# Designing a minibinder against Mytilus TRIM71

An exposed protein sheet poses a mixed chemical problem: a binder has to pair with its backbone, cover its nonpolar patches and accommodate the charges around them. Here the sheet belongs to TRIM71 from Mytilus, and an 85-residue minibinder meets it with strands and a helix.

Target sequence, possibly a single domain: MMNKKGDKEFVYKHDQHSPTLITVPKRITSTNNGNIHVVDQISEDFSGKVVVLGHDGHLIYKYSGLSATNNTSPFKPRHIVTTPSDNVVVIDRDIPILHILNNNGHFVSYFNTEEIGIQFPYSLAFNTTGHLYIGCTKGAGHKSTEAKLYETNIAGF

Starting binder: QRVYRFEDDGDQIILIDEEDGRRIEIDYDPDGGAYDIAEIDSSNNILKQIVVPAPDGTSKFFKPFDDEEEMVDLLIQFLILIEDQ

This is the structural model for those sequences.
């Protein structure tokens, strides 16, 4: 019963009981347990959090990244998708690490995309058989002729 | 693992499999507000073909996106749709 009238509708910027629940919502995804997971950009340097809300908009959790992977730079979530196993994958802007969170926003594991030759993942999606697709660029520059799409054999998220 | 580079020739976007030269041609049909997507082998045989409504459904010409991230998001979805046929 989780397809309420707007599991993709506007994410609340704040509720009546706090001044600001979300700063700058960039991307959202929903999980089958009814939770809404928001990539929230907190500052102009793209640092942010994943804010997890219940279907009624109440705060469940805020994920701030891993100290081990973000020790020298802040967590900069840019892209988020729900996996076939009802987990959530988050892409960091600067570090080629996929953060796997459960459907309540708690860390489960990570995957370093450099292990399969992908240095700058921008976005990802899963096909109907659960295989991971990754879109990326060659380097720090935004040159469309250098961008690539990866159809991977990786599944099981 | 399969890797595609893409080219924008002004009228269409072409995803090119780096290994075997198979390609996916993506053409915007402004009259229908839809993308025609065809998977074509290196011998020019059409392997698969689908029509996908444009995300905003209106008047946008098929031009390179100003934002590479938005283009990559869309191209991933097209790739998934045609490959799942």
């Amino acid at each position: 019963m989780m397809n309420k009238k707007g599991d993709k509708e506007f994410v609340y910027k704040h509720d009546q009981h706090s001044p600001t629940l979300i700063t700058v919502p960039k991307r959202i995804t929903s999980t089958n347990n009814g939770n809404i997971h928001v990539v929230d950009q907190i500052s102009e340097d793209f640092s942010g959090k994943v804010v997890v809300l219940g279907h009624d908009g109440h705060l469940i959790y805020k994920y701030s990244g891993l100290s081990a992977t973000n020790n020298t730079s802040p967590f900069k979530p840019r892209h988020i998708v729900t996996t076939p196993s009802d987990n959530v994958v988050v892409i960091d802007r600067d570090i080629p690490i996929l953060h796997i969170l459960n459907n309540n926003g708690h860390f489960v594991s990570y995957f370093n995309t450099e292990e399969i030759g992908i240095q700058f993942p921008y976005s990802l999606a899963f096909n109907t058989t659960g295989h991971l697709y990754i879109g990326c660029t060659k380097g720090a520059g935004h040159k469309s002729t250098e961008a690539k799409l990866y159809e991977t054999n990786i599944a099981g998220f | 693992q399969r890797v595609y580079r893409f080219e924008d020739d002004g009228d269409q976007i072409i995803l090119i499999d780096e290994e075997d030269g198979r390609r996916i041609e993506i053409d915007y049909d402004p009259d229908g507000g839809a993308y025609d997507i065809a998977e074509i082998d290196s011998s020019n045989n059409i392997l698969k073909q689908i029509v996908v409504p444009a995300p905003d459904g209106t008047s946008k010409f098929f031009k390179p996106f100003d934002d590479e991230e938005e283009m990559v998001d869309l191209l991933i979805q097209f790739l998934i749709l045609i490959e799942d046929q």

Every structure and outcome here is computed, with no laboratory measurement behind it. Each step mutates the template, the best binder so far. Mutated positions are always the binder's, and residues numbered above 100 are always the target's.

## Step 1: glutamate 18 to lysine

Problem: What does reversing a charge in a binder loop do?

Solution: Predicted binding is about the same, and the template stays. Glu18 forms a salt bridge with the target's Lys148. Lys18 sits near that like charge but pairs with Glu146, so one ion pair plausibly replaces the other.

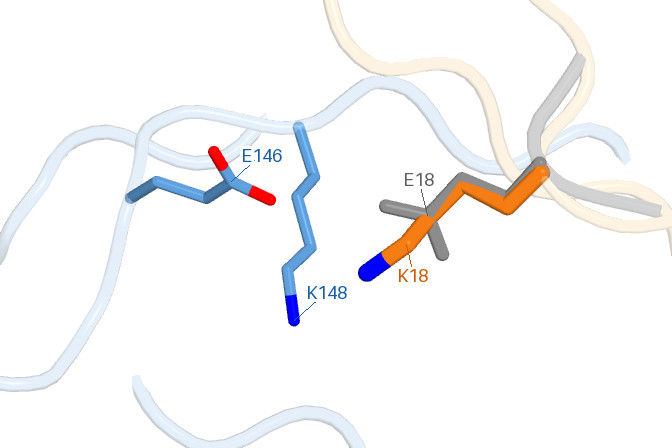
Glutamate 18 to lysine near Glu146 and Lys148, with the old side chain gray, the new one orange and target residues blue. The close-ups each come from a single predicted structure, whose polar contacts are dashed; a bond that most other predictions lack is treated as absent in the text.

## Step 2: glutamate 68 to isoleucine

Problem: How does a branched hydrocarbon fare at this helix position?

Solution: There is no clear predicted change, so the template is kept. Glu68 rests against Thr137, while Ile68 also reaches Ser144 and Ala147. The wider contact brings no evident benefit.

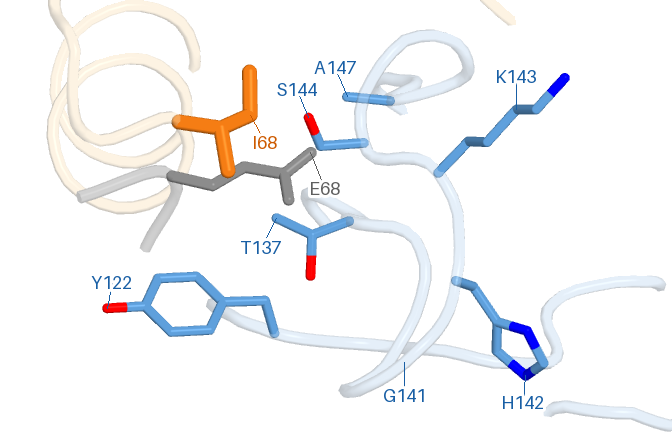
Glutamate 68 to isoleucine, with target residues including Thr137, Ser144 and Ala147.

## Step 3: glutamate 18 to glutamine, glutamate 68 to tryptophan, isoleucine 80 to leucine

Problem: What follows from neutralizing the loop residue while reshaping two helix side chains?

Solution: The result is a large predicted loss, and all three mutations are dropped. Gln18 gives up the salt bridge and only grazes Lys148. Trp68 adds Ala147 to its Thr137 contact, and Leu80 keeps isoleucine's neighbors, Ala125, Asn127 and Tyr133. The binder's Ile76 loses touch with Gly135, hinting that the helix sits differently, but no single mutation can be blamed.

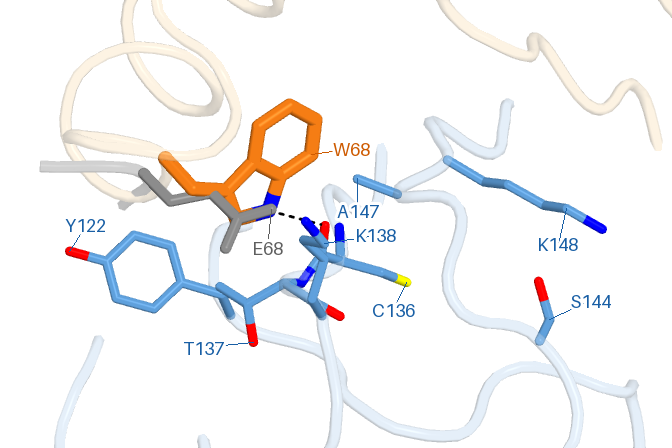
Glutamate 68 to tryptophan, with target residues including Thr137 and Ala147.

## Step 4: isoleucine 80 to alanine

Problem: What happens when a side chain late in the helix shrinks to a methyl group?

Solution: Predicted binding is stronger, and this design becomes the template. Ile80 touches Ala125, Asn127 and Tyr133, whereas Ala80 retains only Tyr133. Elsewhere on the helix, Val72 gains Cys136 and Thr137, and Ile76 trades Ser123 for Ala125. The smaller residue may let the helix settle more snugly against the sheet.

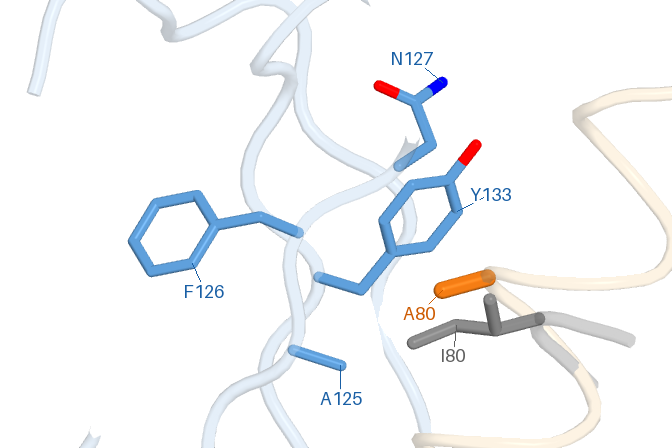
Isoleucine 80 to alanine beside Ala125, Phe126, Asn127 and Tyr133.

## Step 5: isoleucine 76 to valine

Problem: What does removing one carbon from the middle of the helix do?

Solution: Predicted binding holds level, and Ile76 stays. Both side chains cover Ala125, Tyr133, Ile134 and Gly135. Valine loses Leu149 but picks up Ser123, suggesting that either branched residue suits this largely nonpolar patch.

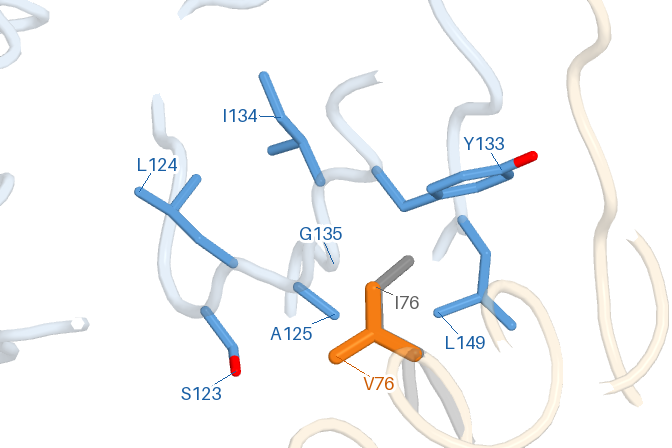
Isoleucine 76 to valine, with target residues including Ser123, Ala125, Gly135 and Leu149.

## Step 6: glutamate 69 to isoleucine

Problem: How does this helix position respond to trading an acid for a hydrocarbon?

Solution: Predicted binding is far weaker, so Glu69 remains. In the template it lies against Tyr122 and Thr137, and in the starting model it forms a salt bridge with the target's Arg78. Ile69 contacts the target's Arg27, Arg78, His79, Tyr122 and Ser123, while the binder's Glu68 loses Thr137 and Ala147. Pressing a hydrocarbon into this polar, basic cluster probably shields charges from water without giving them a partner.

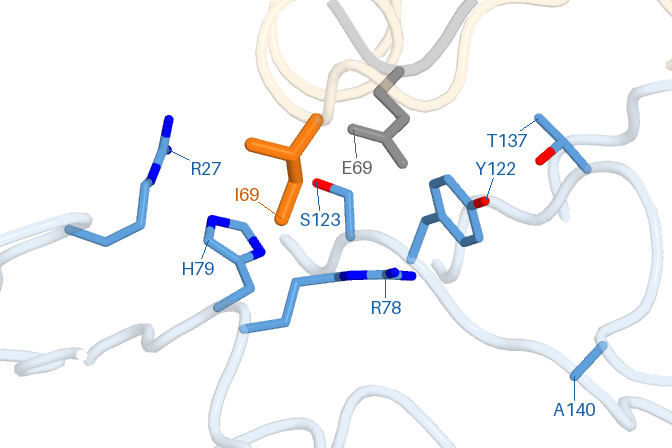
Glutamate 69 to isoleucine, with target residues including Arg27, Arg78, His79 and Tyr122.

## Step 7: tyrosine 4 to phenylalanine, phenylalanine 6 to isoleucine, glutamate 70 to aspartate

Problem: What comes of two mutations in the first strand and one in the helix?

Solution: They leave predicted binding much as it was, and none is adopted. Phe4 keeps the backbone hydrogen bond to Leu149, which needs no side-chain hydroxyl. Ile6 meets Ala147 and Leu149 as phenylalanine does, and neither acid at position 70 makes lasting contact with the target.

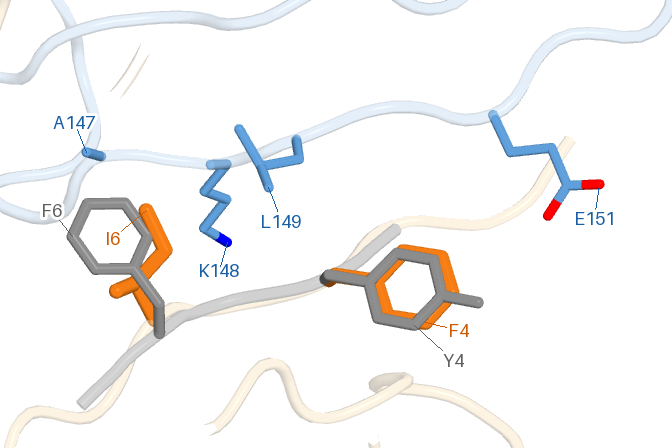
Tyrosine 4 to phenylalanine and phenylalanine 6 to isoleucine, beside Ala147, Lys148, Leu149 and Glu151.

## Step 8: valine 3 to glutamate

Problem: What is the effect of placing an acid on the first strand?

Solution: No clear predicted gain or loss appears, and the template stands. Like valine, Glu3 lies against Lys148 and Tyr150, but it adds a salt bridge to the former and a hydrogen bond to the latter. The binder's Glu18 loses its own bridge to Lys148, which may offset the new bonds.

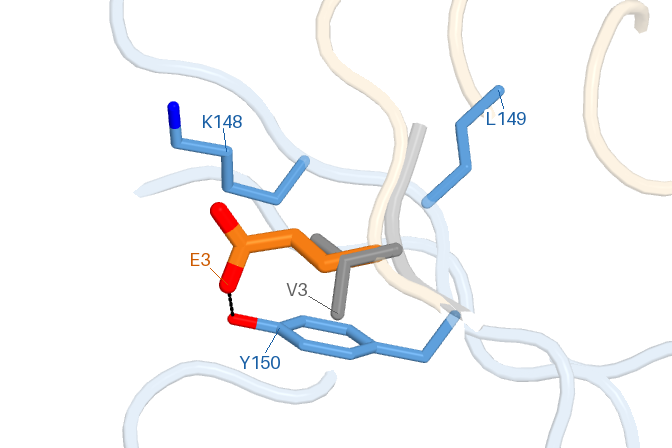
Valine 3 to glutamate beside Lys148, Leu149 and Tyr150.

## Step 9: glutamine 1 to methionine, valine 3 to glutamate, phenylalanine 6 to isoleucine

Problem: What happens when two earlier strand mutations join a new first residue?

Solution: The combination gives a predicted gain and becomes the template. Gln1 merely brushes the target, whereas Met1 nestles against Ile116, Tyr150 and Thr152. Glu3 again bonds to Lys148 and Tyr150 as Glu18's bridge disappears, Ile6 keeps Ala147 and Leu149, and the binder's Arg2 gains a salt bridge with Glu151. Methionine's flexible, nonpolar chain is a plausible contributor, but it is never tested alone.

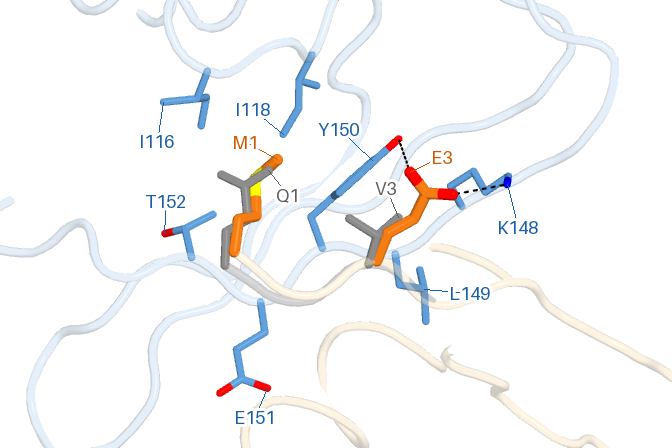
Glutamine 1 to methionine and valine 3 to glutamate, with target residues including Ile116, Lys148, Tyr150 and Thr152.

## Step 10: aspartate 17 to glutamate, valine 72 to isoleucine, glutamate 83 to serine

Problem: How do two longer side chains and a shorter one fare together?

Solution: Predicted binding is essentially unchanged, and the template is retained. Position 17, on the second strand, has no stable target contact either way. Ile72 keeps Tyr122 and Gly135 but exchanges Cys136 and Thr137 for Leu149. Ser83 removes a negative charge near Glu151 and forms hydrogen bonds with Asn127 and Tyr133.

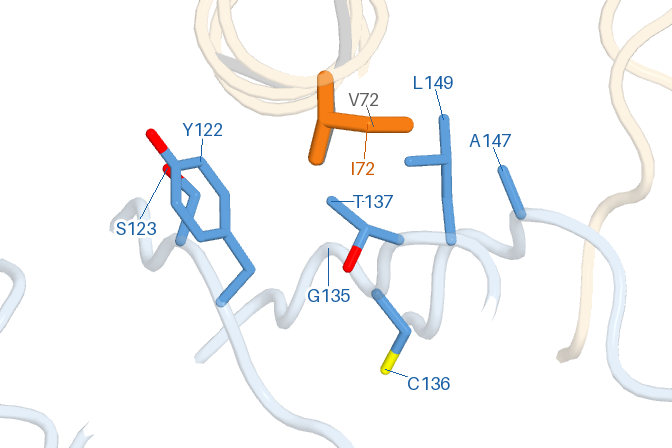
Valine 72 to isoleucine, with target residues including Tyr122, Gly135 and Leu149.

## Step 11: tyrosine 4 to phenylalanine, valine 72 to isoleucine, glutamate 83 to serine

Problem: What if the same helix pair accompanies a mutation in the first strand?

Solution: The prediction is a tie, so nothing carries forward. Phe4 preserves the backbone pairing with Leu149, and Ser83 repeats its hydrogen bonds. Ile72 now reaches Ala147 as well as Leu149, still at the expense of Cys136 and Thr137.

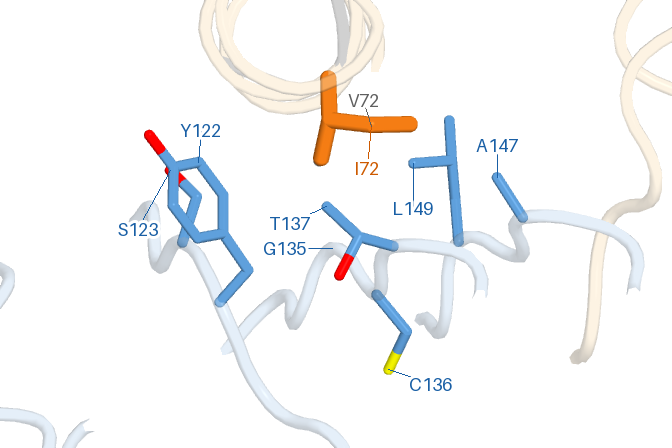
Valine 72 to isoleucine, with target residues including Gly135, Ala147 and Leu149.

## Step 12: tyrosine 4 to phenylalanine, isoleucine 76 to valine, glutamate 83 to serine

Problem: What is the effect of trimming all three side chains?

Solution: Predicted binding stays comparable, and the template holds. Phe4 and Ser83 behave as before. Val76 swaps Leu149 for Ser123, while the binder's Leu75 gains contact with Leu149, perhaps compensating.

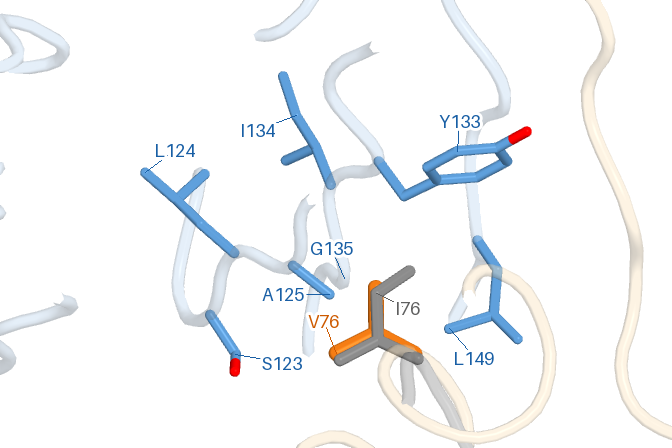
Isoleucine 76 to valine, with target residues including Ser123, Tyr133 and Leu149.

## Step 13: valine 72 to isoleucine

Problem: What does this extra carbon do on its own?

Solution: It makes no appreciable predicted difference, and Val72 stays. Isoleucine again gains Leu149 while releasing Cys136 and Thr137, apparently an even exchange.

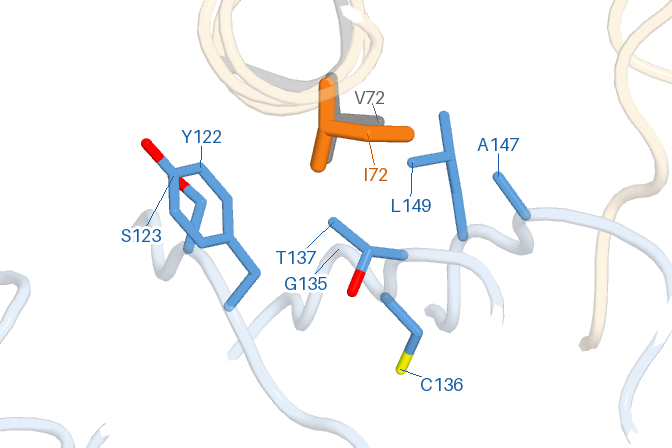
Valine 72 to isoleucine, with target residues including Cys136, Thr137 and Leu149.

## Step 14: glutamate 83 to serine

Problem: How does serine alone fare near the end of the helix?

Solution: Predicted binding is level with the template, which keeps Glu83. Serine maintains the Tyr133 contact, forms hydrogen bonds with Asn127 and Tyr133, and removes the like-charge pairing with Glu151. The contacts do not explain why this brings no benefit.

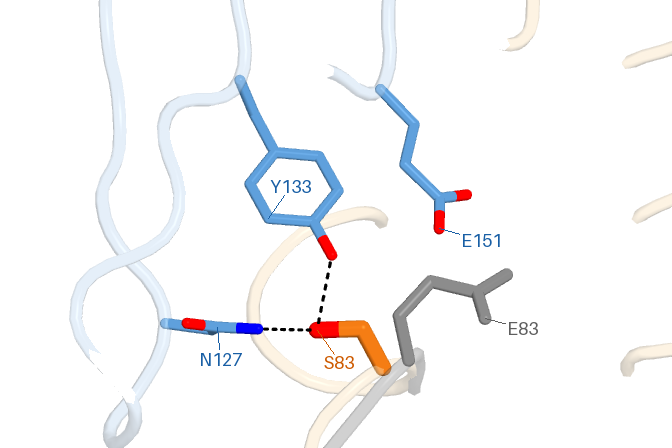
Glutamate 83 to serine beside Asn127, Tyr133 and Glu151.

## Step 15: glutamate 3 to tyrosine

Problem: What happens when an aromatic ring replaces the acid on the first strand?

Solution: Predicted binding is weaker, and Glu3 is kept. Tyr3 still touches Lys148 and Tyr150 but forms neither the salt bridge nor the hydrogen bond. Valine also lacks those bonds yet matches glutamate in step 8, so the ring's bulk or the changed template may also matter.

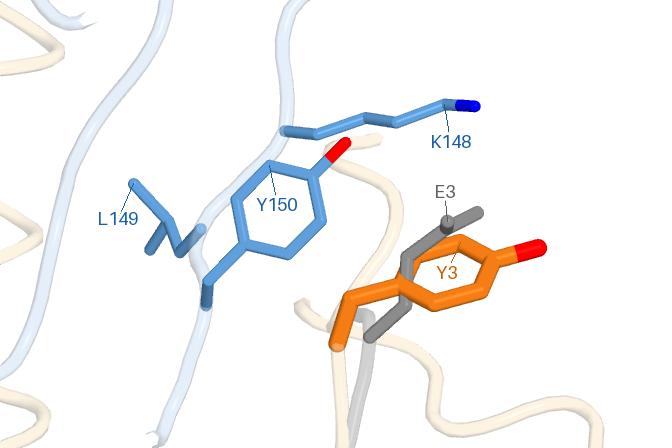
Glutamate 3 to tyrosine beside Lys148, Leu149 and Tyr150.

## The resulting design

The best design comes from step 9 and carries glutamine 1 to methionine, valine 3 to glutamate, phenylalanine 6 to isoleucine and isoleucine 80 to alanine. Its predicted binding is far stronger than the starting binder's, and its interface is modelled with confidence.

Final binder: MREYRIEDDGDQIILIDEEDGRRIEIDYDPDGGAYDIAEIDSSNNILKQIVVPAPDGTSKFFKPFDDEEEMVDLLIQFLALIEDQ

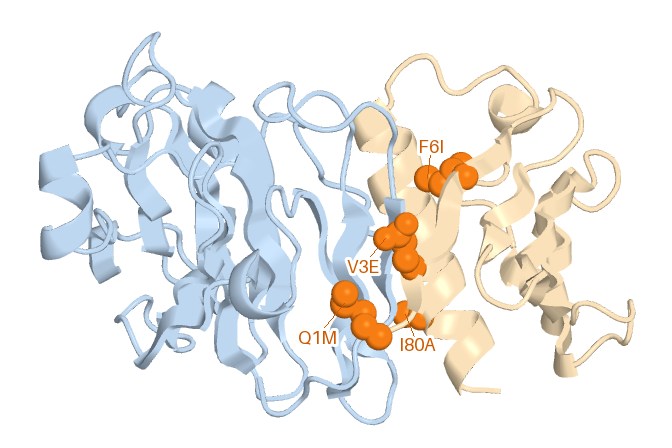
The whole final complex, with the target pale blue, the binder pale orange and side chains that differ from the start as orange spheres.

## What this target wants

The predictions favor a binder strand whose positions 2 and 4 pair through their backbones with the target's Glu151 and Leu149. Met1 against Ile116 and Tyr150, Glu3 beside Lys148 and nonpolar Ile6 are favored as a set.

On the helix, the predictions favor valine or isoleucine at 72 and 76 over the patch around Gly135, and small alanine at 80. The binder's Leu79, never varied, covers Tyr133 and Leu149. Acids suit the basic cluster: the binder's Glu69 pairs with the target's Arg78, and its Asp73, also never varied, with the target's Arg27. Positions 17, 70 and 83 appear tolerant of the mutations tried.

The models argue against isoleucine at 69, tyrosine at 3, and the combination of Gln18, Trp68 and Leu80. Overall, they favor side chains matched in size and charge to the target surface over those that simply touch more of it.